Student: How can an antibody grip a site that mixes greasy helix surfaces, charged side chains and both ends of a protein chain? The target is an SCP2 domain-containing protein from an unclassified Hyphomicrobium.

Target: MIGLFERLPALVEANADLVKRGRFLSTDFALVVGATPLLVRVEAGRVTSVARGPFLLRPWTFSITAAPETWLKLLKPVPDPGTHDLMALSKVGLARIEGNLQPFMANLQVIKDIVTAPRALM

Starting antibody Fv: VH: EVQLVQSGAEVKKPGSSVKVSCKASGYISRTDSFHWVRQAPGQGLEWIGYIFPLLGMEKYAQKFQGRVTLTSDKSTSTAYMELSSLRSEDTAVYYCARENFDYVAMDVWGQGTTVTVSS VL: DIQMTQSPSSLSASVGDRVTITCRASEHSVGPLSWYQQKPGKVPKLLIYNADYLFEGVPSRFSGSGSGTDFTLTISSLQPEDVATYYCQHYYRSITTFGQGTRLEIK

Here is the predicted structure of the unmutated complex.
């Protein structure tokens, strides 16, 4: 799972439509896989880095936490109902979204598309 | 430490089937996937397919589609490869390998199972 | 699907030499690439994952680089125990492809 997210810079860069739609988004957020945080840096719609934790001083605006199994089910190429959408997972308590949520909610579809970009590897 | 232990060598006649087992020890894994790779004598590595039990997914190389079936038994931590309609070109060492999603690579390999197909 | 072509198919080099093995994808790829070592009579072992990350326990003389279509495995100073066949492996859309292998020998 962590290795799939580490491909995000290449995966997002290969999707010109996603980069264009996200061009006004610059943020740092954490994808937390079980107990391991991944710091994702976004600059003008491009993922510039993914760094593996741990991090002492939480260098992110918001975080998305889920178990490794939950992340893998979300990333299935044709996901099952109930595990197909990040917000659906949050509603049932399988994913937890915390911190300053304004950049997340303002850019919801772009962030969801970044997070699910690894489906192309599955 | 994870180890993969495969079933013993097989000698088969053309047209028959072989089923190779691969038992994982030292982990409880809901997130691992298992690959099958073969190597004919003096030849390189050839990917056969993989099984991802958590997601209910199997994929096969086009060359083997229709002749190979990959299964797993979660209660025994064992993966299986069955190859049917054997021919002499199927003589090879058959490996199972665990894919760890932290690397997206085959980080643990079984010892190999020699399958000899002869008339 | 993507084909992986390694070069050279074999080479001989002296202890202490810098050795470079290349792997070319038939089309641009965003998928991860790995390198494996198989010593004579042994099972394959992972050396490099995600193009340039050294797997734990692998000597630091091994390194990987590249992206897109062209990938390189480098041994900075060849040692006698590095006699092996080396394979690249690519993963994309659940399809795995190995290169044909590069056989490395000591002069």
């Amino acid at each position: 799972m962590i290795g799939l997210f580490e491909r995000l810079p290449a995966l997002v860069e290969a999707n010109a439509d996603l980069v264009k739609r996200g061009r006004f988004l610059s943020t740092d957020f954490a994808l937390v896989v079980g107990a391991t945080p991944l710091l994702v840096r976004v600059e003008a719609g491009r993922v510039t880095s993914v760094a593996r934790g741990p991090f002492l001083l939480r260098p992110w605006t918001f975080s998305i936490t889920a178990a490794p199994e939950t992340w893998l089910k979300l990333l299935k190429p044709v996901p099952d109902p109930g595990t197909h959408d990040l917000m659906a997972l949050s509603k049932v308590g399988l994913a937890r979204i915390e911190g300053n949520l304004q950049p997340f909610m303002a850019n919801l579809q772009v962030i969801k598309d970044i997070v699910t970009a690894p489906r192309a590897l599955m | 430490e994870v180890q993969l232990v495969q079933s013993g060598a097989e000698v088969k006649k053309p047209g028959s089937s072989v089923k190779v087992s691969c038992k994982a020890s030292g982990y409880i894994s809901r997130t691992d996937s298992f690959h099958w790779v073969r190597q004919a004598p003096g030849q390189g590595l050839e990917w056969i397919g993989y099984i991802f039990p958590l997601l209910g997914m199997e994929k096969y190389a086009q060359k083997f589609q229709g002749r190979v079936t990959l299964t797993s038994d979660k209660s025994t931590s064992t993966a299986y490869m069955e190859l049917s309609s054997l021919r002499s070109e199927d003589t090879a060492v058959y490996y199972c390998a665990r894919e760890n999603f932290d690397y997206v690579a085959m980080d643990v390999w079984g010892q190999g199972t020699t399958v000899t197909v002869s008339s | 699907d993507i084909q992986m072509t390694q070069s050279p198919s074999s080479l001989s080099a002296s202890v202490g030499d810098r050795v470079t093995i290349t792997c070319r994808a038939s089309e641009h790829s965003v998928g991860p690439l790995s390198w494996y070592q198989q010593k004579p009579g042994k099972v394959p072992k992972l050396l490099i994952y995600n193009a340039d990350y050294l797997f734990e326990g692998v000597p630091s003389r091994f390194s990987g680089s590249g992206s897109g279509t062209d990938f390189t495995l480098t041994i900075s100073s060849l040692q006698p125990e590095d006699v092996a066949t080396y394979y690249c492996q690519h993963y994309y859309r659940s399809i795995t492809t190995f290169g044909q292998g590069t056989r490395l020998e000591i002069k």

Tutor: It has to cover nonpolar surface while giving polar groups partners. The structures here are predicted, and every binding outcome is computed from them, not measured. Numbering is sequential along each chain. Binder residues are marked heavy or light; the others are the target's.

Student: Is predicted binding lower or higher after heavy T31A and F101Y?

Tutor: Much lower. Heavy Thr31 rests against Pro68, Glu69 and Leu72, whereas alanine only grazes Leu72. Heavy Tyr101 keeps phenylalanine's packing but loses the backbone hydrogen bond to Gly3, and heavy Arg30 loses its salt bridge to Glu69. The starting design remains our baseline, the best so far.

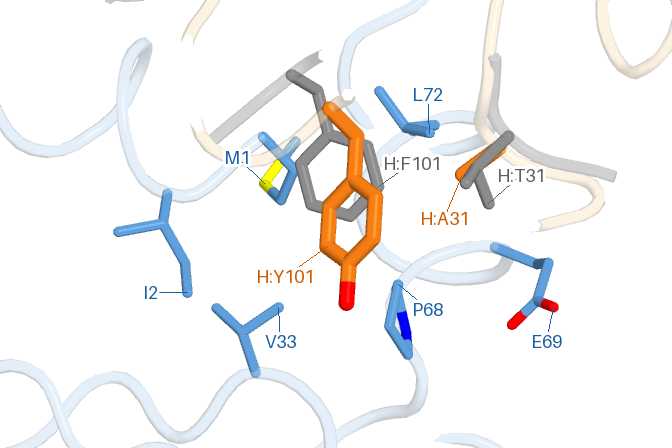
Heavy T31A and F101Y near target Met1, Pro68, Glu69 and Leu72, with old side chains gray, new ones orange and target residues blue. The close-ups each come from a single predicted structure, whose polar contacts are dashed; a bond that most other predictions lack is treated as absent in the text.

Student: Following heavy L54K and V104M, how does the binder compare?

Tutor: It is predicted to bind far worse. Heavy Leu54 normally covers Glu69 and Leu72, and heavy Val104 fits against Gly3 and Leu4. The variant cannot be placed reliably, so disruption of those fits by longer side chains is only a guess.

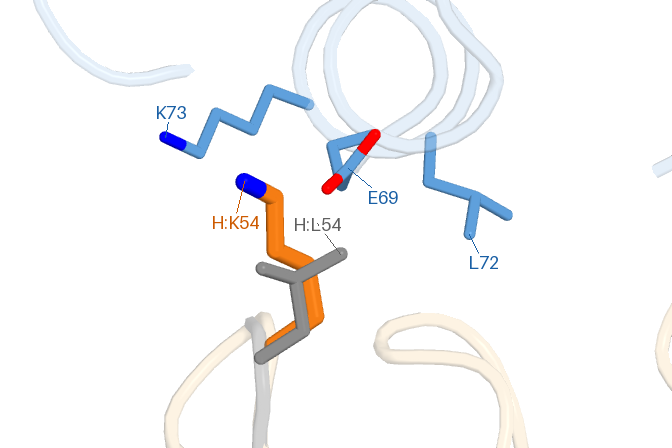
Heavy L54K, laid onto the earlier pose, beside target Glu69, Leu72 and Lys73.

Student: Might heavy L54E with F101I bind more poorly?

Tutor: Yes, much poorer binding is expected, again without a trustworthy pose. Glutamate could repel Glu69 where leucine packs against it, and isoleucine may not replace the ring lying on Met1 and Pro68.

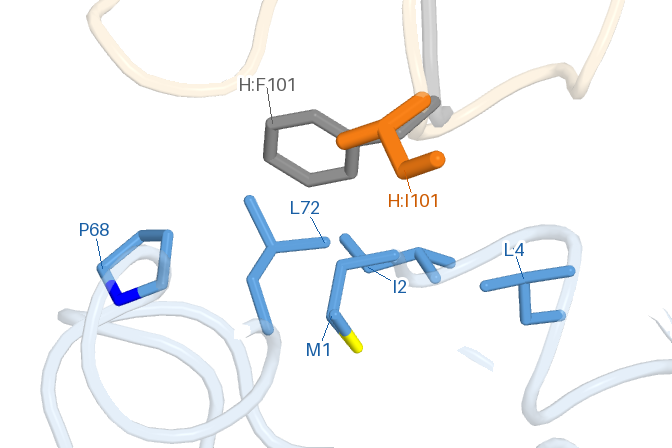
Heavy F101I with target Met1, Leu4 and Pro68.

Student: Does heavy F101Y with light R93K lower or raise binding?

Tutor: It raises predicted binding, and both changes enter the baseline. Heavy Tyr101 keeps the backbone bonds to Met1 and Gly3, adds one to Ile2, and trades packing on Pro68 for Leu4. Light Lys93 preserves arginine's backbone bond to Leu121. Neither change is isolated, but tyrosine's presence here suggests that heavy T31A is the first round's liability.

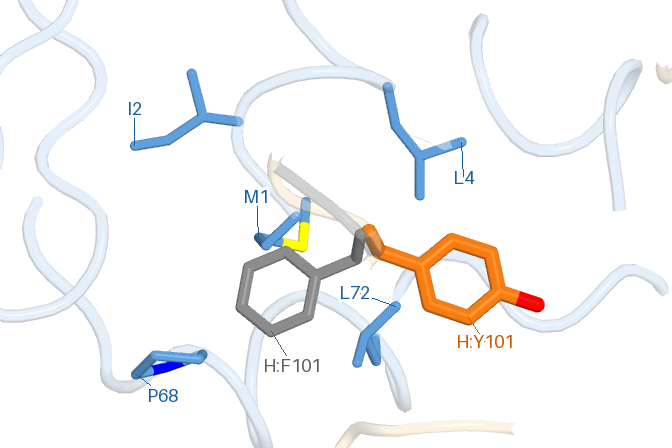
Heavy F101Y with target Met1, Ile2, Leu4 and Pro68.

Student: How do heavy R30Q and D102Y compare with that baseline?

Tutor: Modelled binding is far worse. Heavy Gln30 replaces the Glu69 salt bridge with a hydrogen bond. Heavy Asp102 bonds to the backbone of Met1, Ile2 and Gly3, while tyrosine merely leans on Ile2. A small carboxylate probably suits this exposed backbone better than a bulky ring.

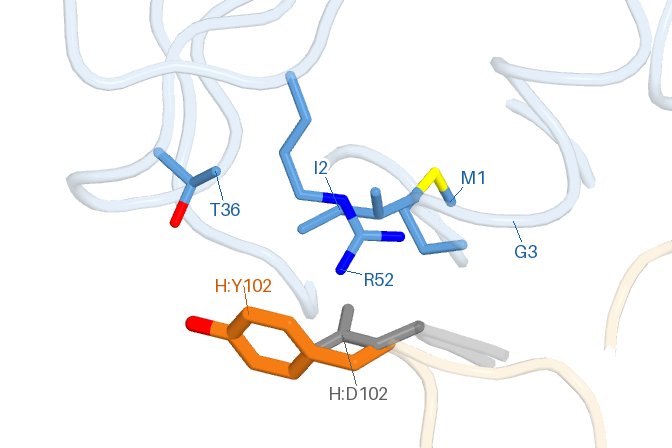
Heavy D102Y with target Met1, Ile2, Gly3 and Arg52.

Student: Should we expect poorer binding from heavy R30S with light A51D?

Tutor: No, it should bind better, and both carry forward. Heavy Ser30 exchanges the Glu69 salt bridge for a hydrogen bond, while light Asp51 forms a salt bridge with Arg7 where alanine has no steady contact. The new charge pair plausibly outweighs the lost one, though this round cannot apportion credit.

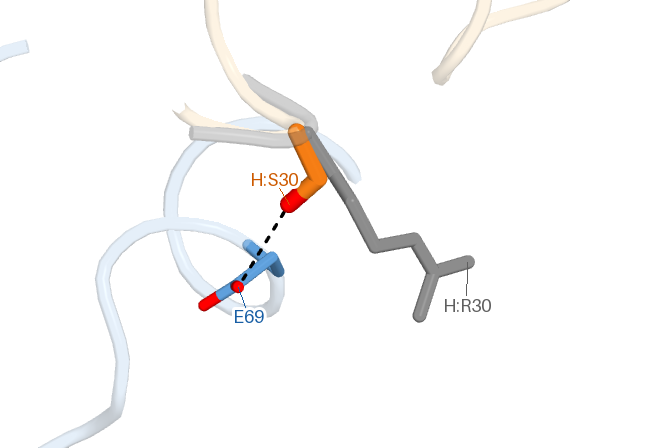
Heavy R30S beside target Glu69.

Student: Is binding lower or higher after light P32L and Y92F?

Tutor: Lower, by prediction. Light Pro32 touches Arg7 and Leu121, but leucine reaches only Arg7. Light Phe92 still meets Leu121, as tyrosine does. Further away, heavy Tyr101 loses its bond to Gly3 and heavy Asp102 its bond to Met1, suggesting a shifted fit.

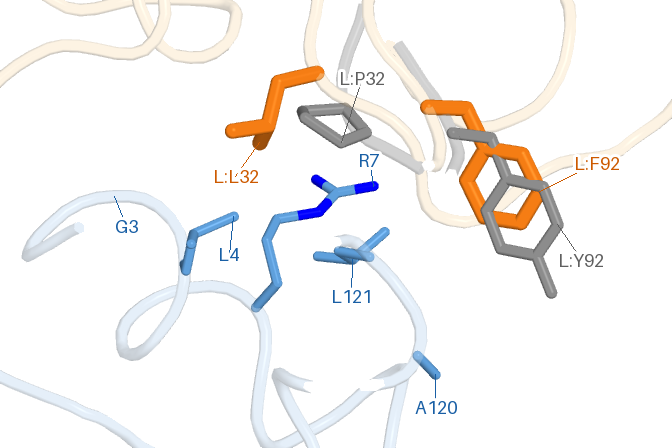
Light P32L and Y92F with target Arg7, Ala120 and Leu121.

Student: And how does light P32V with Y92F compare?

Tutor: It is predicted to bind comparably, so the baseline stays. Valine keeps both of proline's contacts, although light Phe92 now only brushes Ala120 and Leu121. Since both rounds share light Y92F, compact valine appears to fit better than leucine.

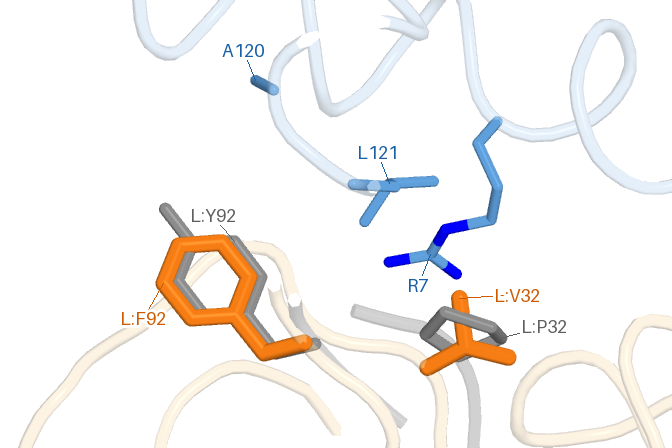
Light P32V and Y92F with target Arg7, Ala120 and Leu121.

Student: Might heavy F52W with V104S weaken binding?

Tutor: Yes, a large drop is expected. Tryptophan retains phenylalanine's contact with Leu72 and adds Met122, but serine gives up valine's snug fit on Gly3 and Leu4. Heavy Asp102 also lets go of Met1 and Ile2. Losing nonpolar support may loosen that loop, though tryptophan could share the blame.

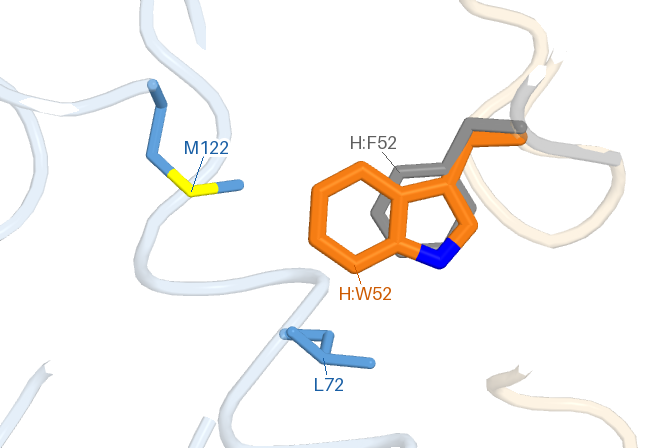
Heavy F52W with target Leu72 and Met122.

Student: Which way does binding move with heavy L55H and light P32R?

Tutor: Sharply down, in the model. Histidine bonds to the Leu72 backbone and touches Lys76 and Met122, but surrenders leucine's packing on Leu72 and Lys73. Heavy Met57 leaves Lys76 and Pro77. Light Arg32 loses proline's contact with Leu121 and sits against Arg7, where like charges may repel.

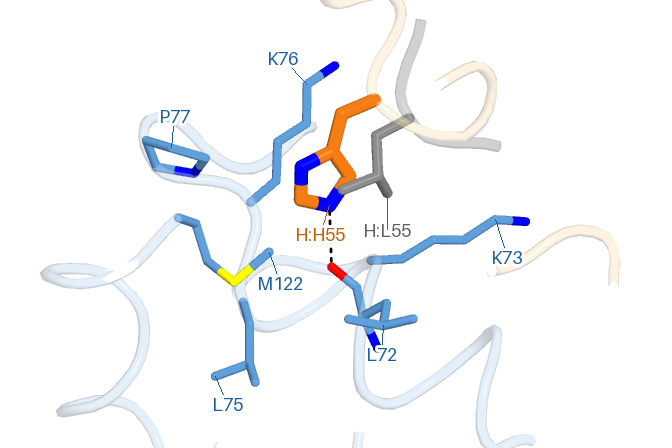
Heavy L55H with target Leu72, Lys73, Lys76 and Met122.

Student: Following heavy D102G and light G31S, how does the binder fare?

Tutor: Its computed binding is worse. Glycine loses aspartate's hydrogen bonds to Met1, Ile2, Gly3 and Arg52, and neighbouring heavy Tyr101 loses its Gly3 bond. Light position 31 skims Arg7 and Leu121 either way, so the missing aspartate is the likelier cause.

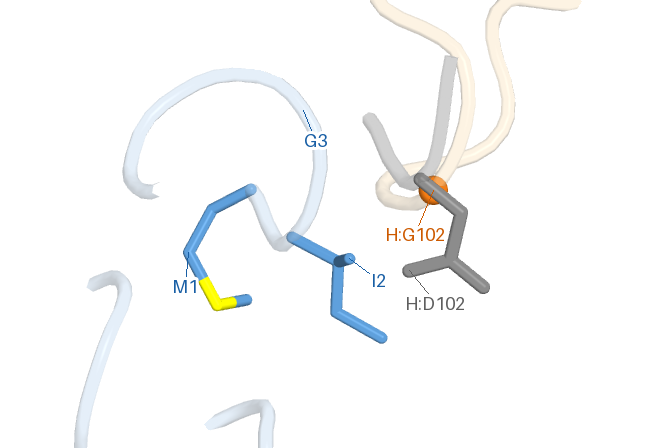
Heavy D102G with target Met1, Ile2 and Gly3.

Student: Would heavy E99F with light Y92L be expected to bind more poorly?

Tutor: No, it should bind better, and it becomes the baseline. Direct contacts don't explain this: heavy position 99 has no steady target contact before or after, and light Leu92 touches Leu121 less than tyrosine does. The benefit may be indirect, since light Tyr91 now packs against Leu121 and heavy Tyr101 against Met122, although backbone bonds from the heavy chain to Met1 and Arg52 disappear.

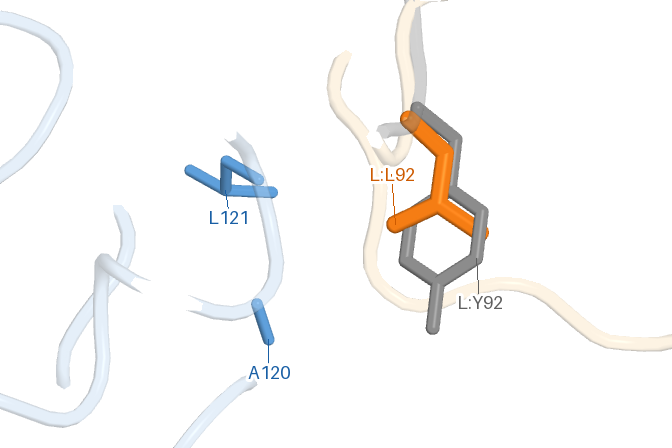
Light Y92L with target Ala120 and Leu121.

Student: Is binding lower or higher after heavy Y101H and light S94H?

Tutor: It is predicted to be much lower. Heavy His101 keeps Met1 and Leu4 but loses Met122. Light His94 gains packing on Pro77 and Met122, yet lacks serine's backbone bond to Leu121, and light Tyr91 slips off Leu121 too. The hold on the target's tail seems to suffer.

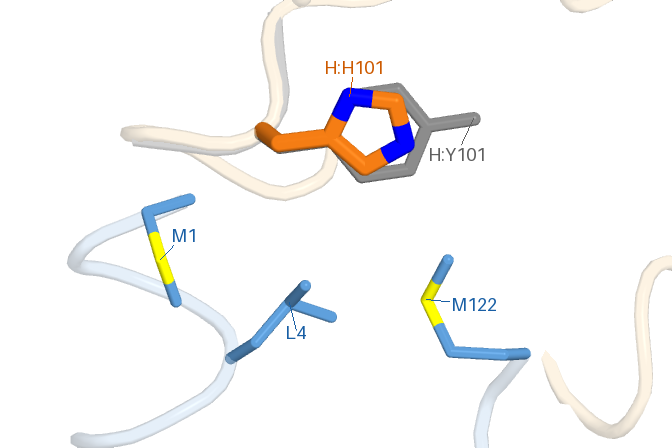
Heavy Y101H with target Met1, Leu4 and Met122.

Student: How do light L92F and K93T compare with the baseline?

Tutor: Binding should be similar, and neither is kept. Phenylalanine packs more closely on Leu121 than leucine does, while heavy Phe52 loses Met122. Threonine retains lysine's bond to Leu121, which runs between backbones and so may tolerate different side chains.

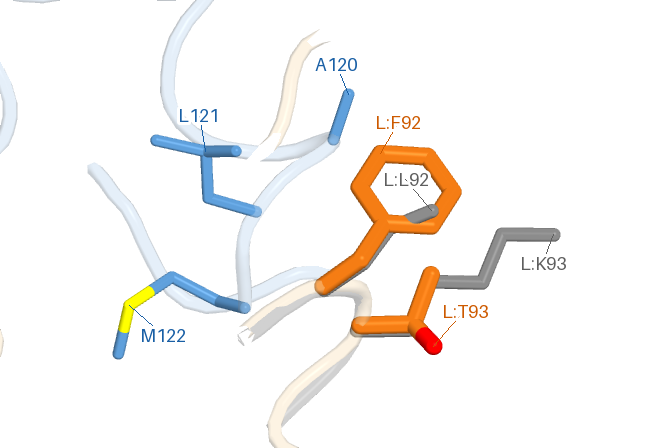
Light L92F and K93T with target Ala120, Leu121 and Met122.

Student: Which design comes out best overall?

Tutor: The one carrying heavy R30S, E99F and F101Y with light A51D, Y92L and R93K. It is predicted to bind far better than the start, with a confidently modelled interface.

Its sequence: VH: EVQLVQSGAEVKKPGSSVKVSCKASGYISSTDSFHWVRQAPGQGLEWIGYIFPLLGMEKYAQKFQGRVTLTSDKSTSTAYMELSSLRSEDTAVYYCARFNYDYVAMDVWGQGTTVTVSS VL: DIQMTQSPSSLSASVGDRVTITCRASEHSVGPLSWYQQKPGKVPKLLIYNDDYLFEGVPSRFSGSGSGTDFTLTISSLQPEDVATYYCQHYLKSITTFGQGTRLEIK

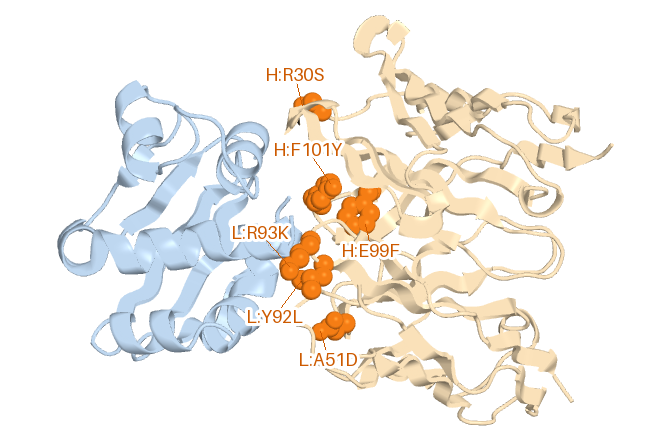
The final complex, with the target pale blue, the binder pale orange and side chains that differ from the start as orange spheres.

Student: So what does this target want from a binder?

Tutor: At its amino terminus, the predictions favor tyrosine or phenylalanine at heavy 101, aspartate at heavy 102 to bond with exposed backbone, and compact, nonpolar heavy Val104. From Pro68 to Pro77, they favor packing by heavy Thr31, Phe52, Leu54, Leu55 and Met57, with heavy Ser30 as a polar partner for Glu69. Around Arg7 they favor acidic light Asp51 and proline or valine at light 32. At Leu121, they favor light Tyr91 and backbone bonds from light 93 and 94.

The changes come in pairs, so individual preferences remain inferences. Still, the predictions argue against shrinking heavy Thr31, replacing heavy Asp102, putting charged or polar residues in the nonpolar heavy positions, and crowding light 32 or 94.